# Paired mutations in an antibody Fv directed at an ASCH domain

Target, an ASCH domain-containing protein: MTSPAGQQRPLRAFTVHQPYAWSIVHGTKNVENRTRNIAGQYRGLVAIHAGKTFDPTALDFVRDQGDHPPTEPALLRGHIIGVVELVDVTHHHPSSWALPDHLHLVLVNPRPLPTPLPYRGALGLWTPAADTAAAIHAQLRS

Starting Fv: VH: QVQLVETGGGLVQPGGSLRLSCEASEIKVRLRDMTWVRQAPGKGLEWVSLINPGRGKLLSDSLKGRFTVSRDNSKNTMNLEMNSLRAGDTAVYYCARNLEEDNPAFDVWGQGTTVTVSS VL: AIQLTQSPSSLSASVGDRVTITCQATHDIDDAINWYQQKPGKAPKLLIYDADDLYTGVPSRFSGSGFGTTFTFTISSLQPEDIATYFCHQTYRYPFIFGPGTKVEIK

In silico complex, binder last:
């Protein structure tokens, strides 16, 4: 067996448009809004993948939360930029980031990666390749 | 099954106004990014406008000041108010929805409503 | 703003032929290209998202590739029901514009 199965939670990931990805890892964004439960029963470590898309309709909302992301050219896209812990999926989280009538993926303990990793995202909650997961864990141990 | 149905198209004189509506079934318009796309006869697809769950709106630069996108949550519709219409606005108008919150490809389209601006 | 071109603007091919369409962007847009099929009188349908990901229910004869500024869309074995216009669409930066389209016909 290549690893102690059942003693180690697998690293998962989800993709977020900028500037929301920045706000999760570096700002105050502690809830991800989704219309369906992409996480199922998974709880634990989640890599935050900044997708290739910049969402300019987010700027007013992000600023109203008190977050001040860099300008669009300075935001990383197509990279895993940090990790969080997914601790709950709920309907009525009190966060100011929570939109009505969405599921709220509750995120805690953001940790930026010292060296963000170029990576293609996927839909929903996905699993990075094993070598990428190892590289992420190595950065977190330092 | 998610469906989008556009209404409100018709024949209008230059300078006139029309209001298009996109009614959704099996989803709530207020929860998704929703987009208007138009297609002039024999031409390609042109992005028109977007409205998102957080009330953010974008319009094509060439249409600002004439068109307005809005949402009516009680009717579950996205609307397009079109004023000062010109011959160049003649098109089939489609509404479309994003594949997922994390992907803005358009996976569901209405069948369109036709706007004809006659001179 | 980002501009997209498609080549060819139209083509005719025989059933069973391999068909390739190219989409070119004026800026590096990563893999943020989608491909749609539009049959006459119908709304577009999504085939490929993120350059090479096949949308659910789409036949495997459709594929895409590319990264950066040049993208290709391929029908490996053209079928009669594939007569349509095909559009690329970028989702890197607003406005999310479409390419001008490529009309595909059977000889």
């Amino acid at each position: 067996m290549t690893s102690p199965a059942g003693q180690q939670r697998p690293l998962r990931a989800f993709t977020v448009h900028q500037p929301y990805a920045w706000s999760i890892v570096h700002g105050t964004k502690n809830v991800e809004n989704r219309t369906r439960n992409i996480a199922g029963q998974y709880r634990g470590l989640v890599a935050i993948h900044a997708g290739k898309t910049f969402d300019p309709t987010a700027l007013d909302f992000v600023r109203d939360q008190g977050d001040h992301p860099p300008t669009e050219p300075a935001l990383l896209r197509g990279h895993i930029i940090g990790v969080v812990e997914l601790v709950d999926v709920t309907h009525h989280h009190p966060s100011s980031w929570a939109l009505p009538d969405h599921l709220h993926l509750v995120l805690v303990n953001p940790r930026p990666l010292p060296t963000p990793l170029p990576y293609r995202g996927a839909l929903g909650l996905w699993t990075p390749a094993a070598d990428t997961a190892a590289a992420i864990h190595a950065q977190l141990r330092s | 099954q998610v469906q989008l149905v556009e209404t409100g198209g018709g024949l209008v004189q230059p300078g006139g106004s029309l209001r298009l509506s996109c009614e959704a079934s099996e989803i709530k318009v207020r929860l998704r990014d929703m987009t208007w796309v138009r297609q002039a006869p024999g031409k390609g697809l042109e992005w028109v406008s977007l409205i998102n769950p957080g009330r953010g709106k974008l319009l094509s630069d060439s249409l600002k000041g004439r068109f307005t996108v809005s949402r009516d949550n009680s009717k579950n519709t996205m609307n397009l108010e079109m004023n000062s219409l010109r011959a160049g606005d003649t098109a089939v108008y489609y509404c479309a929805r994003n594949l997922e919150e994390d992907n803005p490809a358009f996976d569901v389209w209405g069948q369109g409503t036709t706007v004809t601006v006659s001179s | 703003a980002i501009q997209l071109t498609q080549s060819p603007s139209s083509l005719s091919a025989s059933v069973g032929d391999r068909v390739t369409i190219t989409c070119q962007a004026t800026h590096d847009i990563d893999d943020a290209i989608n491909w749609y099929q539009q049959k006459p009188g119908k709304a577009p349908k999504l085939l490929i998202y993120d350059a090479d990901d096949l949308y659910t229910g789409v036949p495997s004869r459709f594929s895409g590739s590319g990264f950066g500024t040049t993208f290709t869309f391929t029908i490996s074995s053209l079928q009669p029901e594939d007569i349509a216009t095909y559009f690329c669409h970028q989702t890197y930066r607003y406005p999310f514009i479409f390419g001008p389209g490529t009309k595909v016909e059977i000889k």

The site consisted mostly of target loops, with basic Arg34, Arg36, Lys52, Arg77 and Arg120 alongside nonpolar Pro56 and Leu123. All structures and binding effects were predicted computationally, not measured. Antibody residues are marked HC (heavy chain) or LC (light chain) and numbered sequentially along each chain; unmarked residues belong to the target. Each design was compared with its parent, the best design up to that point.

## 1. LC Ala32Gln and LC Asp53Glu

LC Ala32 in CDR-L1 rested against Lys52, and LC Asp53 in CDR-L2 formed a salt bridge with Arg120. The pair was predicted to weaken binding. Both contacts survived, but CDR-H3 loosened against Arg34, perhaps because the larger glutamine shifted the fit.

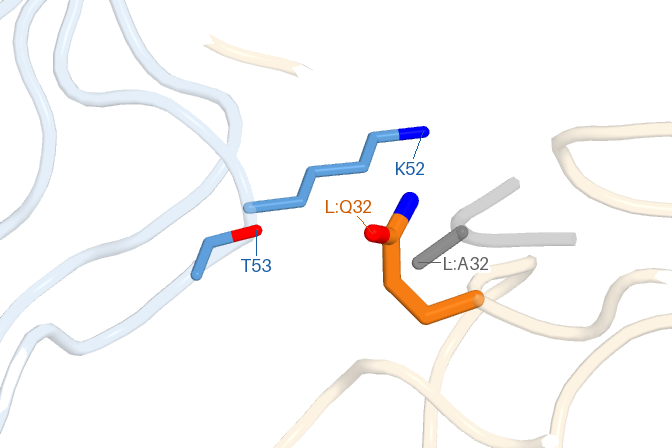
LC Ala32Gln near Lys52 and Thr53, with the old side chain gray, the new one orange and target residues blue. Dashes in these pictures mark polar contacts in a single prediction; the text follows the consensus of the predictions, so the two can differ.

## 2. LC Asp50Tyr and LC Tyr94Val

LC Asp50 in CDR-L2 paired with Lys52, while LC Tyr94 in CDR-L3 lay against Pro56. This design ranked lower. Valine still reached Pro56, but neutral tyrosine gave up the salt bridge, a plausible cost even though LC Asp30 gained one with Lys52.

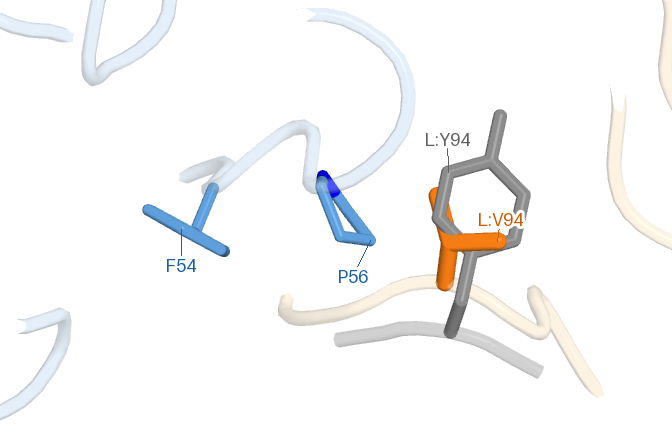
LC Tyr94Val with Phe54 and Pro56.

## 3. HC Glu101Leu and HC Asn103Pro

In CDR-H3, HC Glu101 hydrogen-bonded to Thr35 and HC Asn103 touched Leu123. Replacing them was expected to reduce affinity. Leucine met Leu123 instead, and proline only grazed Lys52 and Thr53. Leucine's inability to hydrogen-bond through its side chain may have mattered.

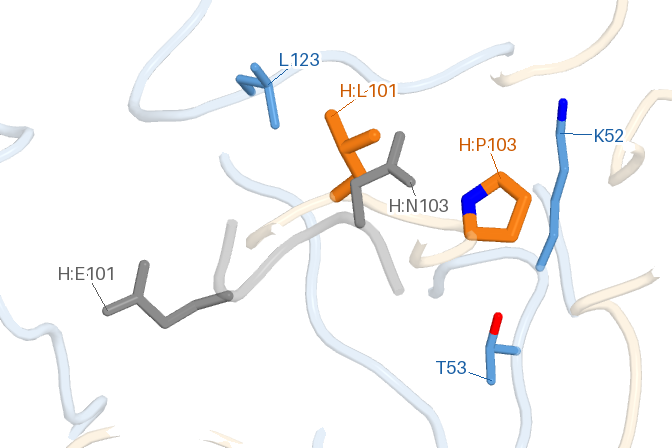
HC Glu101Leu and HC Asn103Pro with Lys52, Thr53 and Leu123, the old binder overlaid on the new pose.

## 4. HC Gly54Ala and LC Asp53Glu

HC Gly54 in CDR-H2 had no stable contact, and LC Asp53 paired with Arg120. The design ranked higher and became the parent. Glutamate kept the salt bridge, while alanine brushed Tyr20 and Leu99. Such small contact changes did not clearly explain the gain.

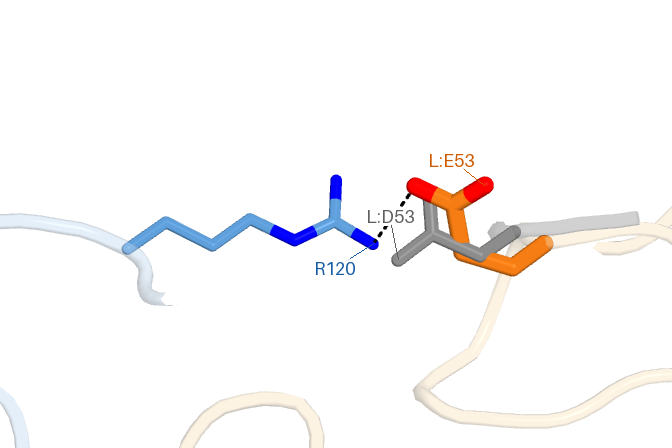
LC Asp53Glu beside Arg120.

## 5. HC Asn52Tyr and LC Tyr92Trp

HC Asn52 in CDR-H2 hydrogen-bonded to Thr57; LC Tyr92 in CDR-L3 lay against Lys52 and Arg77, its backbone bonded to Phe54 and Arg77. These mutations were predicted to diminish binding sharply. The new tyrosine contacted Asp55 and Thr57 without a hydrogen bond, and tryptophan lost the Phe54 bond. The added bulk may have disturbed both polar fits.

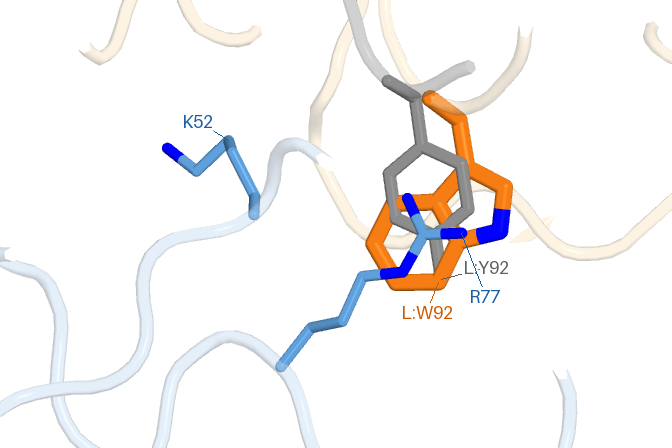
LC Tyr92Trp with Lys52 and Arg77.

## 6. LC Tyr49His and LC Thr91Ser

Framework residue LC Tyr49 leaned on Leu123, and LC Thr91 in CDR-L3 made a backbone hydrogen bond to Thr53. The design ranked far lower. Serine preserved that bond, but histidine had no lasting contact, suggesting that Leu123 favored the larger, less polar ring.

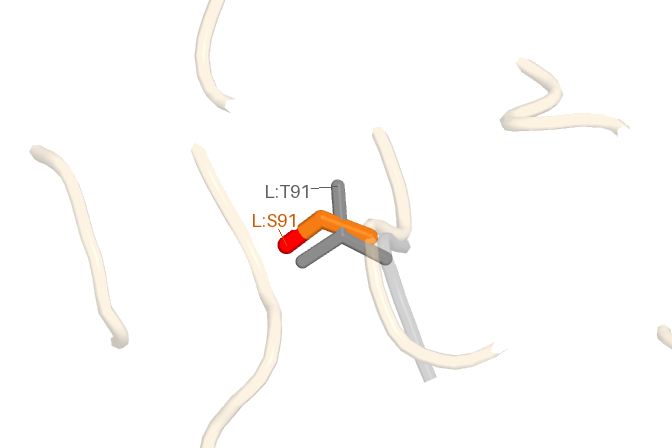
LC Thr91Ser, with no target residue close enough to draw.

## 7. HC Asn52His and HC Gly56Leu

Both CDR-H2 positions faced Thr57, HC Asn52 hydrogen-bonding to it and HC Gly56 just reaching it. Affinity was expected to fall. Both new side chains pressed against Thr57, which apparently did not compensate for the missing hydrogen bond.

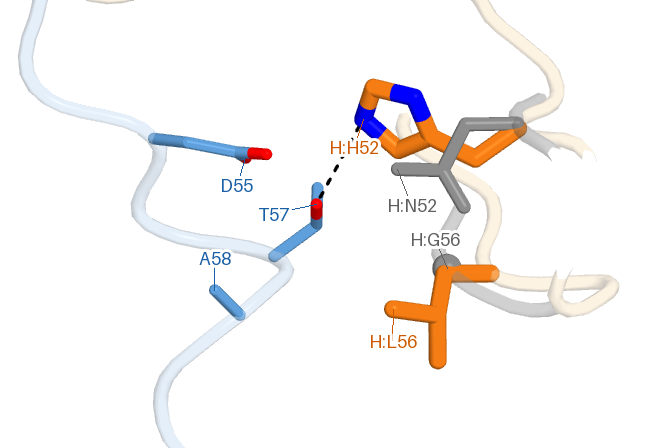
HC Asn52His and HC Gly56Leu near Asp55, Thr57 and Ala58.

## 8. HC Leu31Ile and HC Asn52Tyr

HC Leu31 in CDR-H1 sat against Asp101 and His102, while HC Asn52 bonded to Thr57. The prediction was much weaker binding. Isoleucine kept its neighbors and added Thr35, whereas tyrosine again lacked the Thr57 bond. Its presence in design 5 too made tyrosine the likelier cause.

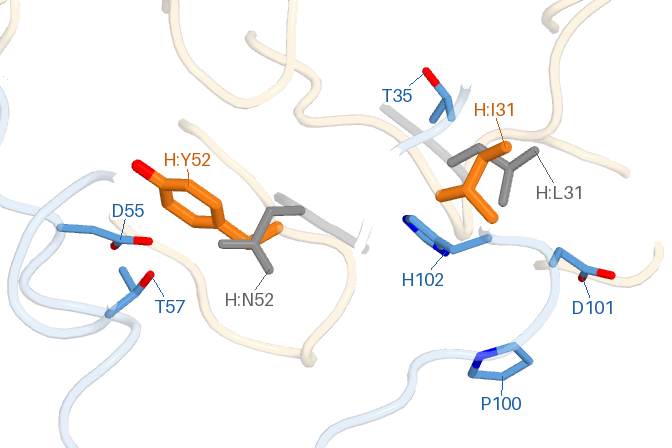
HC Leu31Ile and HC Asn52Tyr with Thr35, Asp55, Thr57, Pro100, Asp101 and His102.

## 9. LC Ala32Trp and LC Tyr92Glu

LC Ala32 and LC Tyr92 both touched Lys52, with the tyrosine also engaging Phe54 and Arg77. The combination was predicted to weaken binding. Tryptophan reached Lys52 and Arg77, and glutamate paired with Arg77 but lost the Phe54 bond. CDR-H3 lost its salt bridges to Arg34 and Arg36, so the local gains may have come at the expense of overall fit.

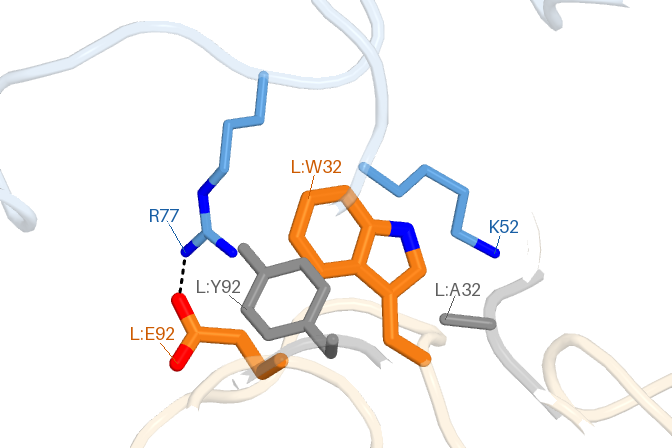
LC Ala32Trp and LC Tyr92Glu with Lys52 and Arg77.

## 10. HC Gly56Thr and LC Tyr49Lys

HC Gly56 skimmed Thr57, and LC Tyr49 covered Leu123. This pair ranked below the parent. Threonine added contact with Thr57, but lysine, like histidine earlier, did not hold Leu123, again pointing to the value of the tyrosine ring.

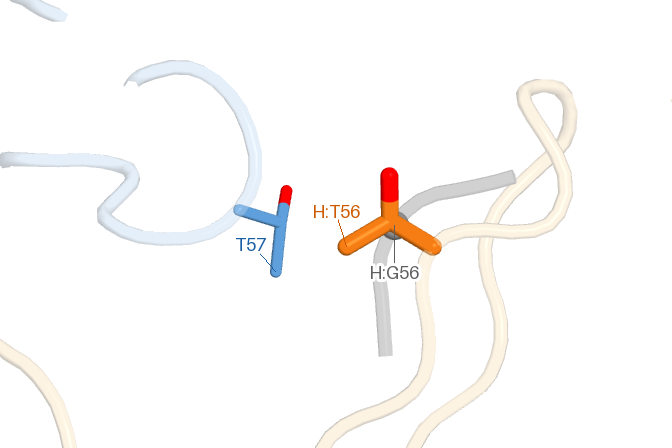
HC Gly56Thr beside Thr57.

## 11. HC Arg30Gly and HC Leu31Tyr

In CDR-H1, HC Arg30 formed a salt bridge with Asp101, and HC Leu31 touched Asp101 and His102. The mutations were expected to reduce affinity. Tyrosine reached Thr35 and Asp101, but glycine removed the salt bridge and HC Asp33 approached Asp55. Poorer charge matching was a likely reason.

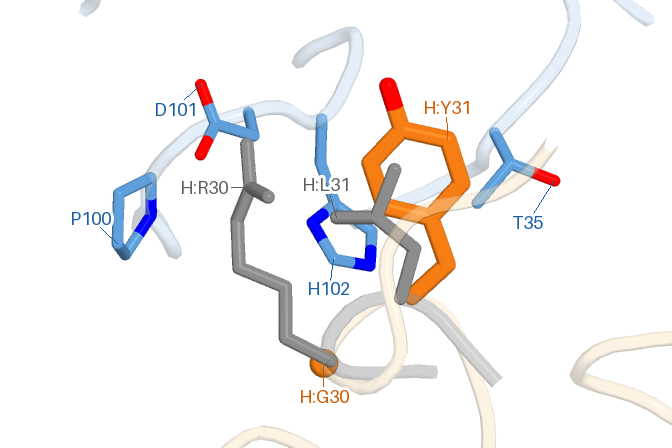
HC Arg30Gly and HC Leu31Tyr with Thr35, Pro100, Asp101 and His102.

## 12. HC Glu101Asp and HC Asn103Tyr

HC Glu101 bonded to the side chain and backbone of Thr35, and HC Asn103 met Leu123. Together the mutations were predicted to boost binding, and both were carried forward. Aspartate retained the Thr35 bonds, while tyrosine lay against Leu123 and hydrogen-bonded to Lys52. A shorter acid and a broader ring may have fitted better, although HC Asp102 lost its Arg34 salt bridge.

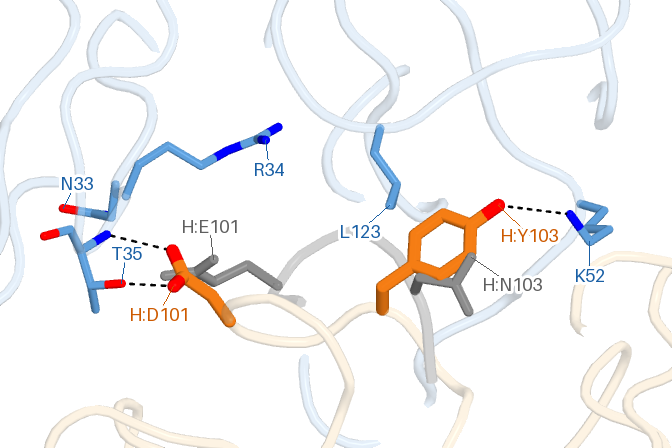
HC Glu101Asp and HC Asn103Tyr with Asn33, Arg34, Thr35, Lys52 and Leu123.

## 13. LC Asp30Ser and LC Arg93Asn

LC Asp30 in CDR-L1 was only loosely near Lys52 and Gly78, and LC Arg93 in CDR-L3 placed a positive charge beside Arg77. The design was expected to enhance affinity and became the parent. Serine remained peripheral, while asparagine hydrogen-bonded to Arg77. Exchanging repulsion for a bond probably helped, even as HC Tyr103 lost its bond to Lys52.

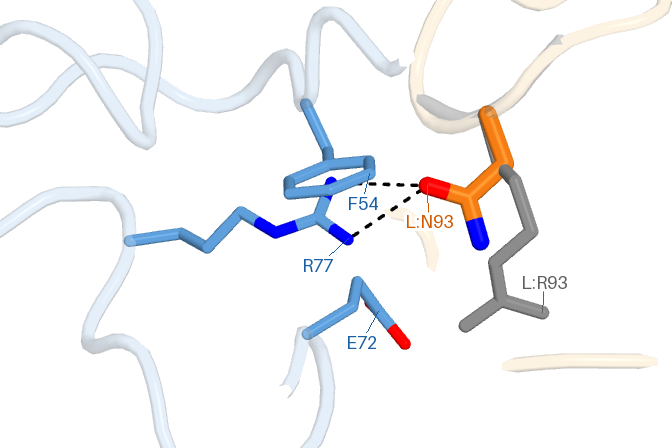
LC Arg93Asn with Phe54, Glu72 and Arg77.

## 14. HC Asp102Ala and LC Asp31Gly

HC Asp102 in CDR-H3 lay against His17 and bonded to it through the backbone; LC Asp31 in CDR-L1 bridged Lys52 and Arg120. Binding was predicted to weaken. Alanine kept the His17 contacts, but glycine lost both salt bridges and HC Asp101 released Thr35. Either loss could have contributed.

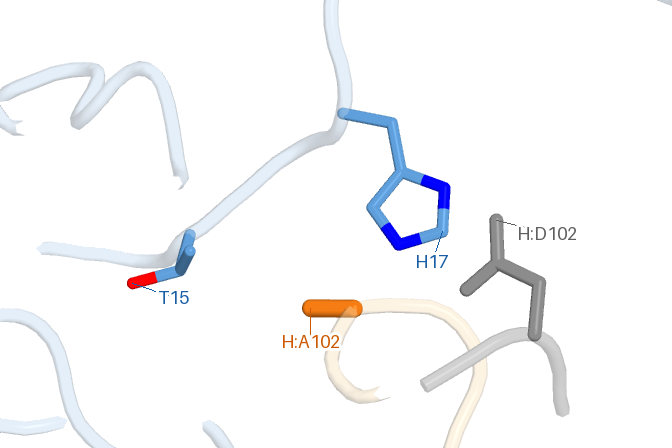
HC Asp102Ala with Thr15 and His17, the old binder overlaid on the new pose.

## 15. HC Glu100Asp and HC Asp102Ala

In CDR-H3, HC Glu100 paired with Arg36 and touched Leu123, while HC Asp102 engaged His17. This design ranked far below the parent. Aspartate kept both contacts and alanine kept the backbone bond, but HC Leu99 left Leu123 and HC Pro104 left His17. The loop may have loosened, though the contacts hardly explained so large a drop.

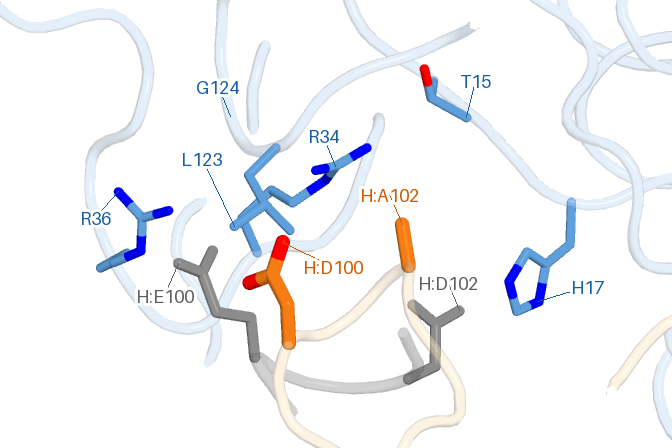
HC Glu100Asp and HC Asp102Ala with Thr15, His17, Arg34, Arg36, Leu123 and Gly124.

## 16. HC Arg55Gly and HC Asp102Ala

HC Arg55 in CDR-H2 had no persistent contact, whereas HC Asp102 held His17. The pair was predicted to diminish binding. Glycine also made no stable contact, alanine only brushed His17, and HC Leu99 and HC Glu100 left Leu123. The aspartate may have helped position the loop.

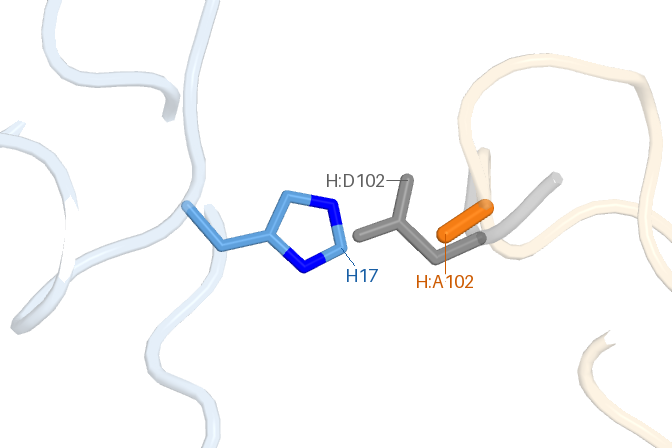
HC Asp102Ala beside His17.

## 17. HC Asn52Ser and HC Asp102Ser

HC Asn52 bonded to Thr57, and HC Asp102 to His17. Affinity was expected to decline. Both serines kept those bonds, so hydrogen bonding alone appeared insufficient. Reduced contact with His17 and the approach of HC Asp33 to Asp55 were possible costs.

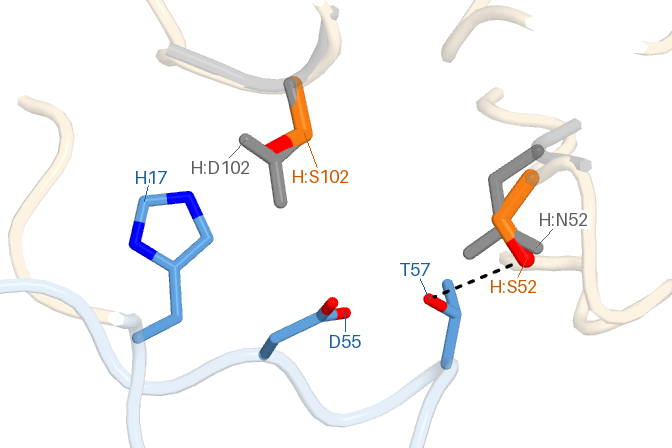
HC Asn52Ser and HC Asp102Ser with His17, Asp55 and Thr57.

## The best design and what the target favors

Design 13 was the best overall and ranked far above the start, with a confidently modelled interface. It carried HC Gly54Ala, HC Glu101Asp, HC Asn103Tyr, LC Asp30Ser, LC Asp53Glu and LC Arg93Asn.

Final sequence: VH: QVQLVETGGGLVQPGGSLRLSCEASEIKVRLRDMTWVRQAPGKGLEWVSLINPARGKLLSDSLKGRFTVSRDNSKNTMNLEMNSLRAGDTAVYYCARNLEDDYPAFDVWGQGTTVTVSS VL: AIQLTQSPSSLSASVGDRVTITCQATHDISDAINWYQQKPGKAPKLLIYDADELYTGVPSRFSGSGFGTTFTFTISSLQPEDIATYFCHQTYNYPFIFGPGTKVEIK

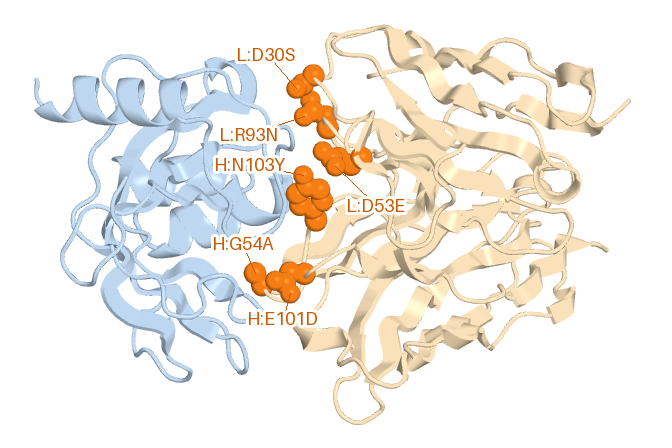
The final complex, with the target pale blue, the binder pale orange and side chains that differ from the start as orange spheres.

Because mutations came in pairs, individual preferences remain inferences. The predictions favored acids at LC 31 and LC 50 facing Lys52 and Arg120, glutamate at HC 100 facing Arg36, and arginine at HC 30 facing Asp101. They also favored aspartates at HC 101 and HC 102 beside Thr35 and His17, and asparagines at HC 52 and LC 93 bonding to Thr57 and Arg77. Tyrosines suited LC 49 and HC 103 against Leu123, and LC 92 against Lys52 and Arg77.

The predictions argued against positive charge beside Arg77, larger side chains at LC 32, HC 52 or HC 56, and trimming HC Asp102. Extra contact alone was a poor guide: the favored designs matched the target's charges while keeping the bonds to Thr35 and Thr57 and the cover over Leu123.